The starting design was a 73-residue minibinder that laid two helices across a DUF4253 domain-containing protein from Paenibacillus.

Target sequence: MQKLLHEINNQFELEGDSGAAPIVSLELFFDGNEEESSIGCNLLNHPGIDVFYETLKRTKQLIEVQDIFVEIYEVEENGWPFSERIYILSTLHQDELMDRLRVLEPSDIEEGYQFGEPKAAPLLEAGMKVYSVWWD

Starting design: SLELLQSQLRKTKKAAKRAKEYTHYFGERYEQAEKDGSSMAPAFFKEHVKQKRKHANLEEKVVQFQEMIAALQ

Backbone model:
């Protein structure tokens, strides 16, 4: 968790008043994370944090996927930072991404960043699009 | 487990509160954009409606989590 909080704070400084939320790697968010409600917290039948991590990790390993980031919704004083949204950088069609993620029961998927491109976002490789996936 | 449900309820309440705040924010952005003749007015209204629906859905889930917790008592 210490590396995760450090990266979150660095991104707060980088973004300043832009309003962009921190976006962290899957590894930073999930390694050592035992807080089941840290992602997908409003799911009535929560699939578990291990199912989240394995599903996303498997998806990230596809050649068509450049990367997957976890957007940080809030840092709580005595808990793991929690998230309601991820970003997937991919050439895959939106329907195929949703099919691969259905075990996580996302509420929706949409192309683009929610509030404009964060400064922390990497440059897109040729042909890649940004997909926002969220739980609400 | 009871601990998980309580954590989910707390975080869902936070999300519901933020959706309510965004409903107000995008409502004000819409009104200002209409006053200014800005081409952004439809986008702000669309987001206002989206946040309003999100808030209603999350409040329903708050009730559902409260009922699940009560059933374990």
């Amino acid at each position: 968790m210490q590396k995760l909080l450090h990266e979150i704070n660095n991104q707060f400084e980088l973004e300043g008043d832009s309003g962009a939320a921190p976006i962290v790697s899957l590894e930073l968010f999930f390694d050592g994370n035992e807080e089941e409600s840290s992602i997908g917290c409003n799911l009535l039948n929560h699939p578990g944090i291990d199912v989240f991590y394995e599903t996303l990790k498997r998806t990230k390993q596809l050649i068509e996927v450049q990367d997957i980031f976890v957007e940080i919704y809030e840092v709580e004083e005595n808990g793991w930072p929690f998230s309601e949204r991820i970003y997937i950088l991919s050439t895959l069609h939106q329907d195929e991404l949703m099919d691969r993620l259905r075990v996580l029961e996302p509420s929706d998927i949409e192309e683009g960043y929610q509030f404009g491109e964060p400064k922390a976002a990497p440059l897109l490789e040729a042909g890649m699009k940004v997909y926002s996936v969220w739980w609400d | 487990s009871l601990e998980l449900l309580q954590s989910q309820l707390r975080k869902t309440k936070k999300a519901a509160k933020r959706a309510k705040e965004y409903t107000h924010y995008f409502g004000e952005r819409y009104e200002q954009a209409e006053k200014d003749g800005s081409s952004m007015a439809p986008a702000f209204f669309k987001e206002h409606v989206k946040q309003k629906r999100k808030h209603a859905n999350l409040e329903e889930k708050v009730v559902q989590f409260q009922e699940m917790i009560a059933a374990l008592q």

Helix 1 presented R10, K11, K14 and R18 to an acidic surface formed by target E35, E74 and E76. Helix 2 ran from target E110, past E84 and D136, to the loop carrying N42 and L44. All structures and outcomes here were predicted computationally, and none was tested experimentally. Mutated positions always belong to the binder.

## Step 1: Positions 4 and 10

The first mutations were L to F at position 4, which rested against target E36 and S37, and R to M at position 10, which paired with target E76. The variant was a far poorer predicted binder. F4 additionally reached target H46, but M10 had no steady partner and binder K11 lost its bonds to target E35 and S37. Those polar losses probably outweighed the extra packing.

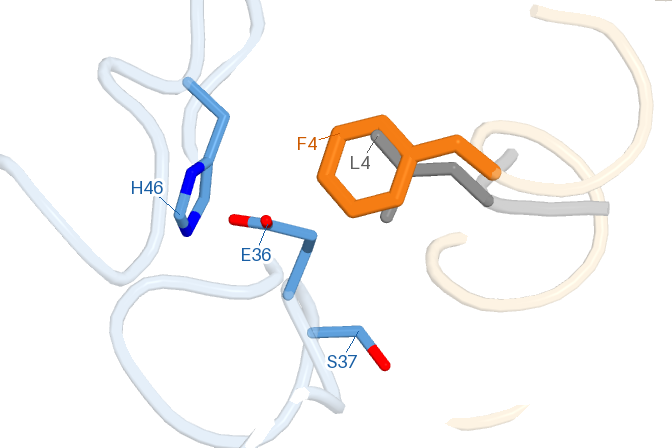
L to F at position 4, with the old side chain gray, the new one orange, and target E36, S37 and H46 blue. In every panel, a dashed line is a polar contact in that particular model; only those that persist from model to model count as bonds in the text.

## Step 2: Positions 18 and 58

R to E at position 18 replaced a partner of target Y73 and E74, and L to P at position 58 a partner of target N42 and D136. Together they were expected to reduce affinity greatly. E18 faced the like charge of target E74, while P58 lost contact and probably distorted helix 2.

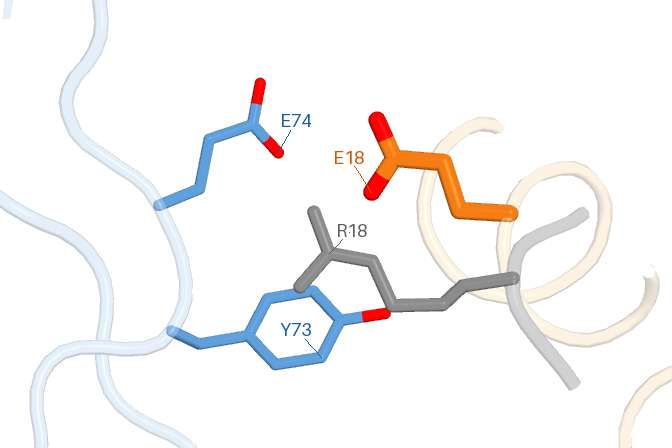
R to E at position 18, beside target Y73 and E74.

## Step 3: Positions 12 and 26

Next came T to P at position 12, which grazed target C41 and N42, and F to V at position 26, which leaned on target F115. Predicted binding was far poorer, and the binder could not be placed reliably. Proline lacks the amide hydrogen a helix needs, making it the likelier cause.

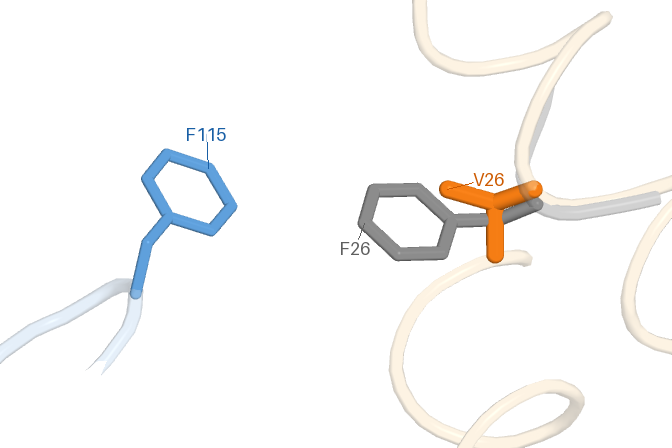
F to V at position 26, overlaid on the earlier pose near target F115.

## Step 4: Positions 12 and 15

T to V at position 12 and A to L at position 15 changed residues that only skimmed the target, at C41 and N42 and at Y73 and E84 respectively. The pair was expected to enhance affinity and replaced the starting design as the baseline. V12 settled against target C41, and L15 against target Y73 and E84. Nonpolar side chains apparently filled underused space, though their contributions could not be separated.

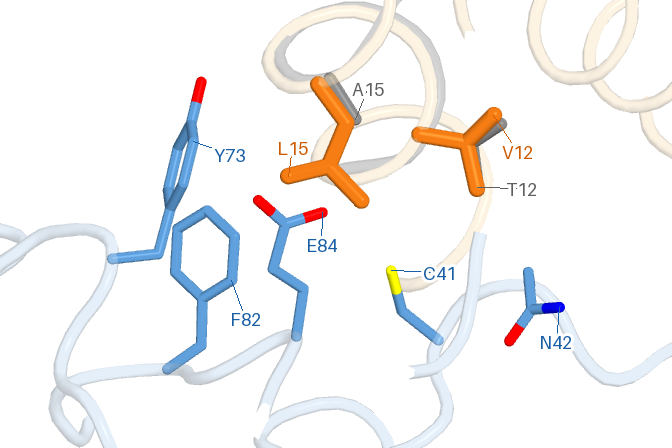
T to V at position 12 and A to L at position 15, with target C41, Y73 and E84.

## Step 5: Positions 26 and 65

F to V at position 26, beside target F115, returned with F to N at position 65, beside target N42 and L44. Predicted affinity was essentially unchanged, so the baseline stayed. V26 lost contact and N65 kept only target L44, while binder N57 gained a hydrogen bond to target D136. Neither ring seemed essential, which further implicated the proline in step 3.

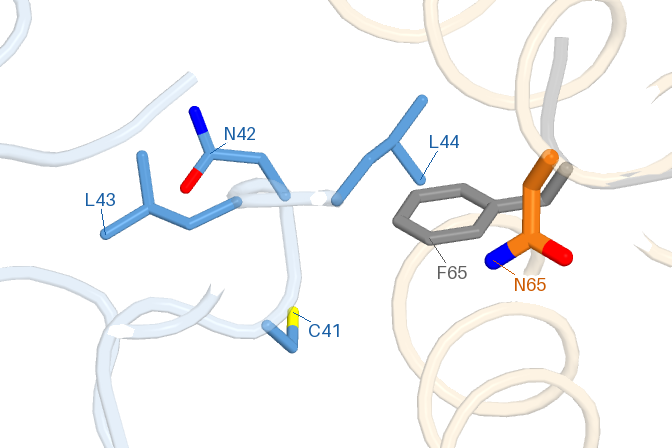
F to N at position 65, near target N42 and L44.

## Step 6: Positions 8, 14, 18 and 47

This step combined Q to V at position 8, K to H at position 14, R to I at position 18 and E to Y at position 47. On the target, the old residues engaged the C41 and L43 backbone, the E74 and E76 carboxylates, Y73, and Q114, respectively. A much poorer predicted binder resulted, with no dependable placement. Removing so much polar bonding at once was the probable reason.

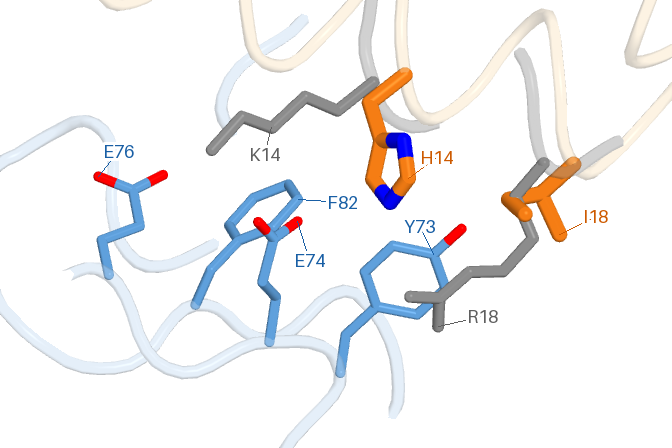
K to H at position 14 and R to I at position 18, near target Y73, E74 and E76.

## Step 7: Positions 7 and 58

S to Y at position 7, which hydrogen-bonded to target S37, accompanied L to R at position 58, which touched target D136. Expected affinity held level, and neither was kept. Y7 lay against target E35 and S37, and R58 formed a salt bridge with target E84, but binder L4 lost its packing, perhaps cancelling the gains.

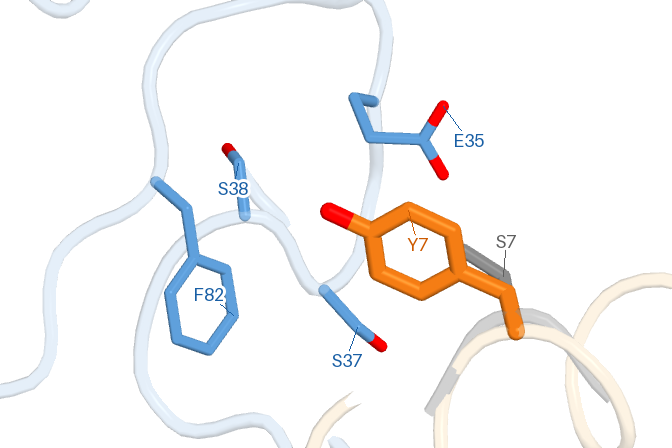
S to Y at position 7, beside target E35 and S37.

## Step 8: Positions 8 and 11

Q to R at position 8 altered the link to the target's C41 and L43 backbone, and K to Y at position 11 replaced a lysine bridging target E35 and E76. Predicted affinity fell sharply. R8 paired with target E36, while Y11 retained packing against target S37, C41 and F82 but made no salt bridges. This acidic site probably needed the positive charge at position 11.

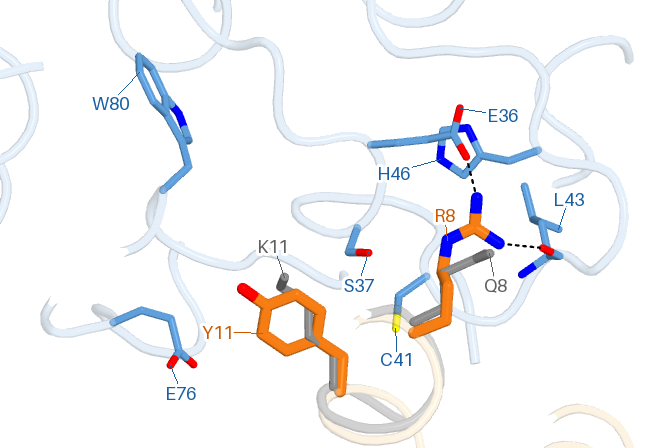
Q to R at position 8 and K to Y at position 11, with target E36, S37, C41 and E76.

## Step 9: Positions 4, 10, 47 and 54

The mutations were L to R at position 4, R to L at position 10, E to D at position 47 and K to R at position 54, whose target partners included E36, E76, Q114 and E84, respectively. They were expected to reduce affinity. R4 paired with target E36 and R54 with target D136, but L10 and the shorter D47 lost contact. The new salt bridges apparently did not compensate.

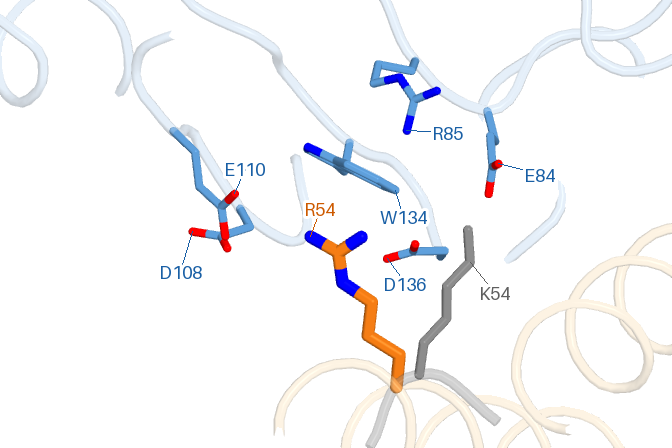
K to R at position 54, among target E84, R85, W134 and D136.

## Step 10: Positions 4, 11, 15 and 65

L to S at position 4, K to G at position 11 and L to V at position 15 changed residues spanning the target from E36 through F82 to Y73. With them came F to W at position 65, beside target N42 and L44. Predicted binding deteriorated greatly, leaving the orientation uncertain. Shorter side chains probably hollowed out the helix 1 face, and glycine may have loosened the helix.

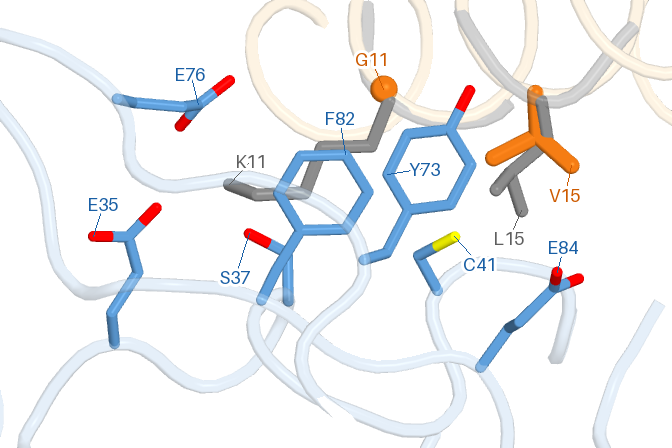
K to G at position 11 and L to V at position 15, overlaid on the earlier pose near target E35, Y73, E76 and F82.

## Step 11: Positions 7 and 8

S to K at position 7 and Q to H at position 8 replaced hydrogen-bond partners of target S37 and of the target's C41 and L43 backbone. This was a better predicted binder and became the baseline. K7 took over the salt bridge to target E35 from binder K11. H8 hydrogen-bonded to target E36 and the C41 backbone while nestling against target S37 and H46. Its compact polar ring plausibly suited this loop, though neither mutation was tried alone.

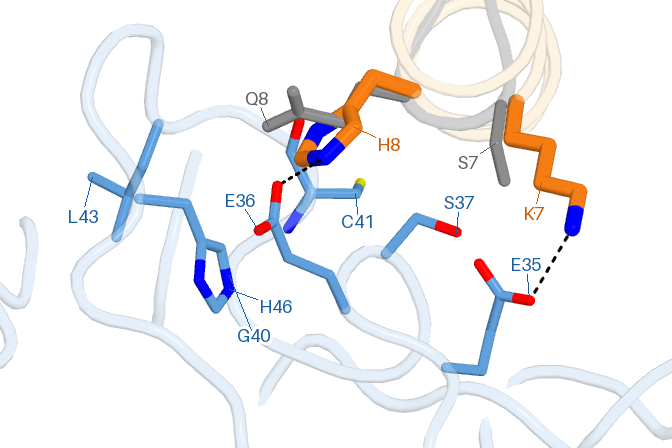
S to K at position 7 and Q to H at position 8, with target E35, E36, C41 and H46.

## Step 12: Positions 7, 39, 58 and 68

K to R at position 7, paired with target E35, came with L to F at position 58, against target D136. Alongside were S to P at position 39, a loop residue without steady target contact, and M to A at position 68, which brushed target L44. The set was expected to enhance affinity and was carried forward. The new residues gained no partners, so their contacts did not explain the result. Elsewhere, binder R18 paired with target E84 and binder N57 bonded to target D136, which may have helped.

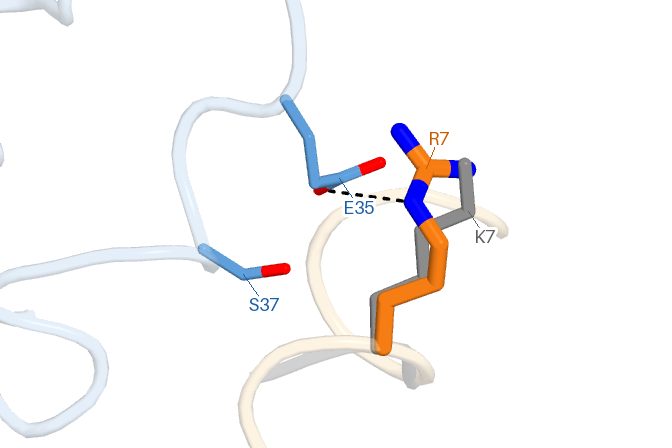
K to R at position 7, beside target E35 and S37.

## Step 13: Positions 12 and 15

V to T at position 12 restored the original residue next to target C41, while L to F at position 15 enlarged the side chain against target Y73, F82 and E84. The predicted loss of affinity was large, and no reliable arrangement emerged. Since the starting design had accommodated threonine, crowding by phenylalanine seemed the likelier explanation.

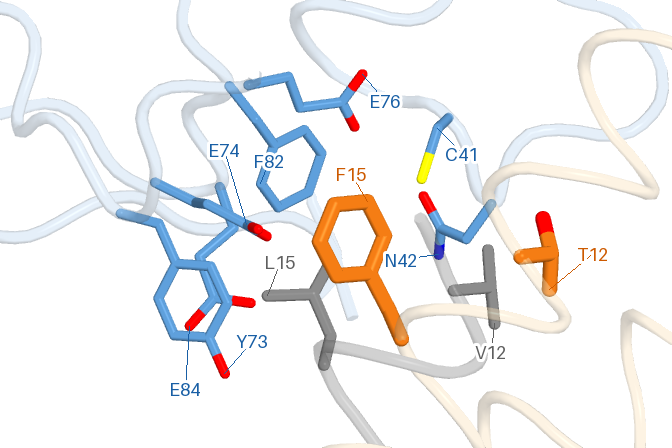
V to T at position 12 and L to F at position 15, near target C41, Y73, F82 and E84.

## Step 14: Positions 7, 11, 47 and 61

This step made R to K at position 7, K to R at position 11, E to R at position 47 and K to F at position 61, where target partners included E35, E76, Q114 and N42, respectively. It yielded a poorer predicted binder. Each new residue kept that partner, and R11 also reached target E35 and W80. Binder R18 and K46, however, lost salt bridges to target E84 and E110, possibly explaining the decline.

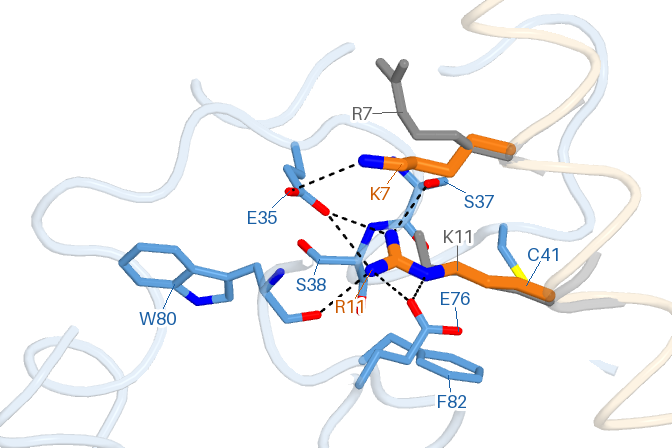
R to K at position 7 and K to R at position 11, with target E35, E76 and W80.

## Step 15: Positions 10, 11, 50 and 64

R to K at position 10 and K to R at position 11 swapped partners of target E76. They were joined by K to R at position 50, which engaged target E110 and Q114, and Q to N at position 64, at the edge of target L44. Affinity was expected to drop steeply. R11 held target E76, but K10 lost it, and R50 sat near the positive target R85. Preserving charge was apparently insufficient when reach and shape changed.

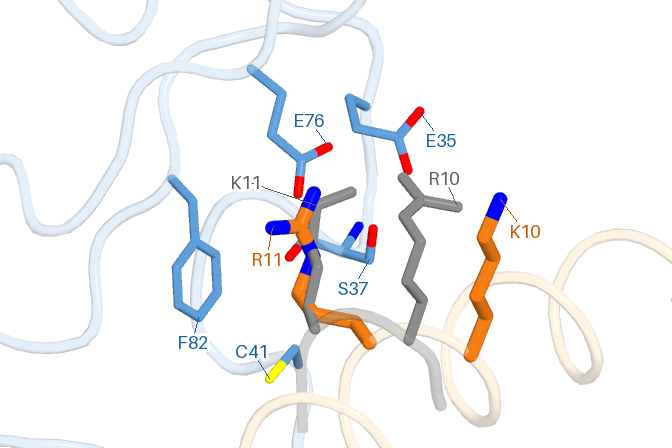
R to K at position 10 and K to R at position 11, near target S37, E76 and F82.

## Step 16: Positions 50 and 57

K to Q at position 50, bonded to target E110 and Q114, was paired with N to T at position 57, hydrogen-bonded to target D136. The mutations were expected to reduce affinity. Q50 found no lasting partner, and T57 touched target D136 without the hydrogen bond, suggesting that polar links on helix 2 mattered too.

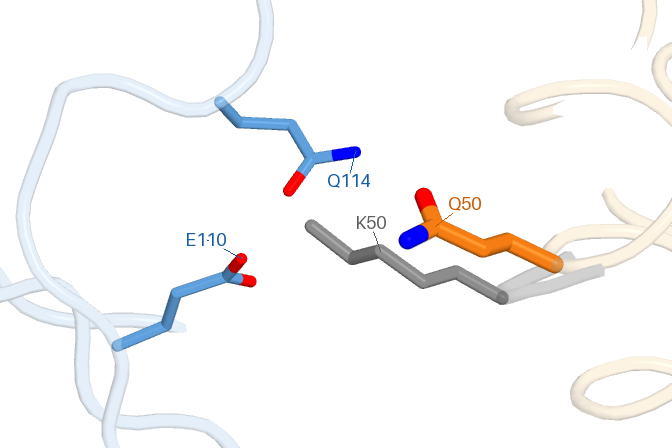
K to Q at position 50, near target E110 and Q114.

## Step 17: Positions 7 and 11

R to L at position 7 and K to R at position 11 changed the partners of target E35 and E76, respectively. Predicted affinity stayed about the same, and the baseline was retained. L7 made only glancing contact, but R11 bridged both glutamates, plausibly compensating. Arginine at position 11 was therefore unlikely to explain steps 14 and 15 by itself.

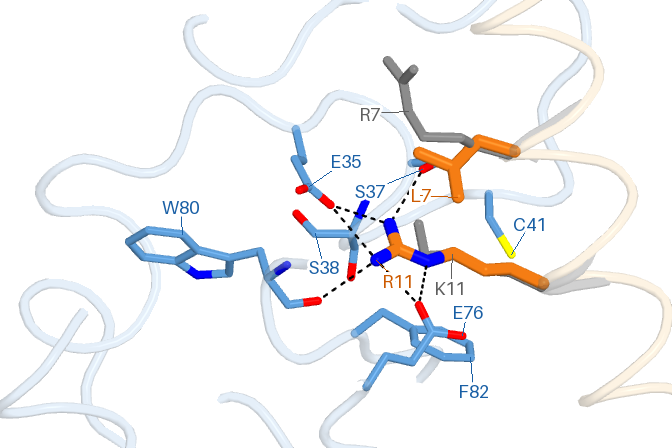
R to L at position 7 and K to R at position 11, with target E35, S37 and E76.

## Step 18: Positions 10, 12, 61 and 65

R to E at position 10 and V to A at position 12 changed partners of target E76 and C41. K to L at position 61 and F to H at position 65 changed residues resting on target N42. The result was a far poorer predicted binder whose position could not be established. Repulsion between binder E10 and target E76, along with reduced packing, was a plausible cause.

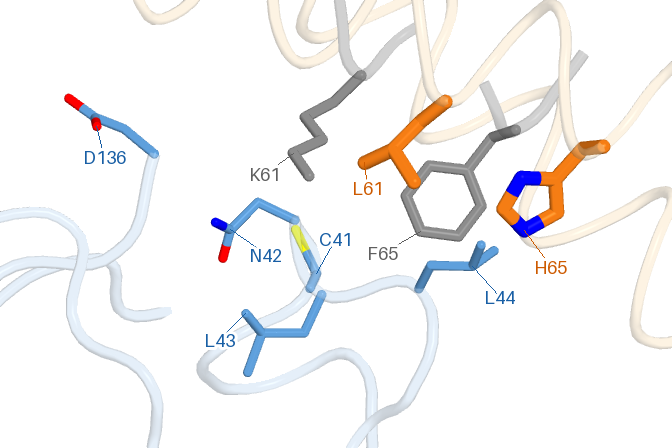
K to L at position 61 and F to H at position 65, near target N42, L44 and D136.

## The final design and what the target wanted

The best design came from step 12 and was a far better predicted binder than the start, with a confidently modelled interface. Its new residues were R7, H8, V12, L15, P39, F58 and A68.

Final design: SLELLQRHLRKVKKLAKRAKEYTHYFGERYEQAEKDGSPMAPAFFKEHVKQKRKHANFEEKVVQFQEAIAALQ

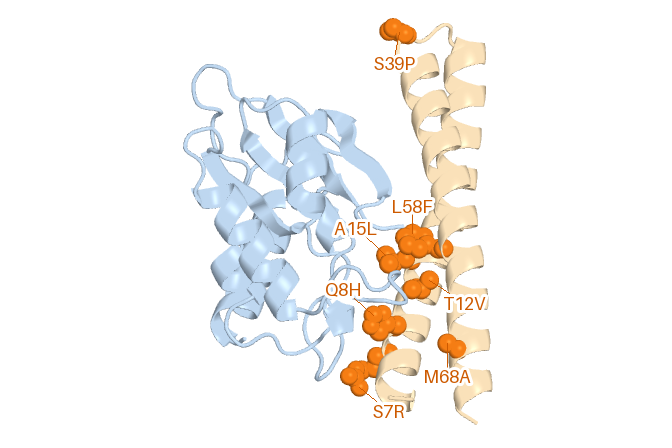
The final complex, with the target pale blue, the binder pale orange and side chains that differ from the start as orange spheres.

The predictions favored a positively charged helix 1 facing target E35, E74 and E76, with arginine at position 10, lysine or arginine at 11 and lysine at 14. Position 7 was more forgiving. Among these charges, they favored histidine at 8 against the target's C41 loop, and moderately sized nonpolar residues, valine at 12 and leucine at 15, against target C41, Y73 and F82. Binder R18 completed this face at target Y73 and E84.

On helix 2, the favored arrangement had binder K50, K54 and N57 bonding to target E110, E84 and D136. The aromatic rings at binder positions 26 and 65 appeared dispensable. The predictions argued against proline or glycine within the helices, acidic residues opposite the target's glutamates, loss of charge at 10, 11 or 50, and a bulky ring at 15. Because every step combined mutations, these individual preferences remained inferences.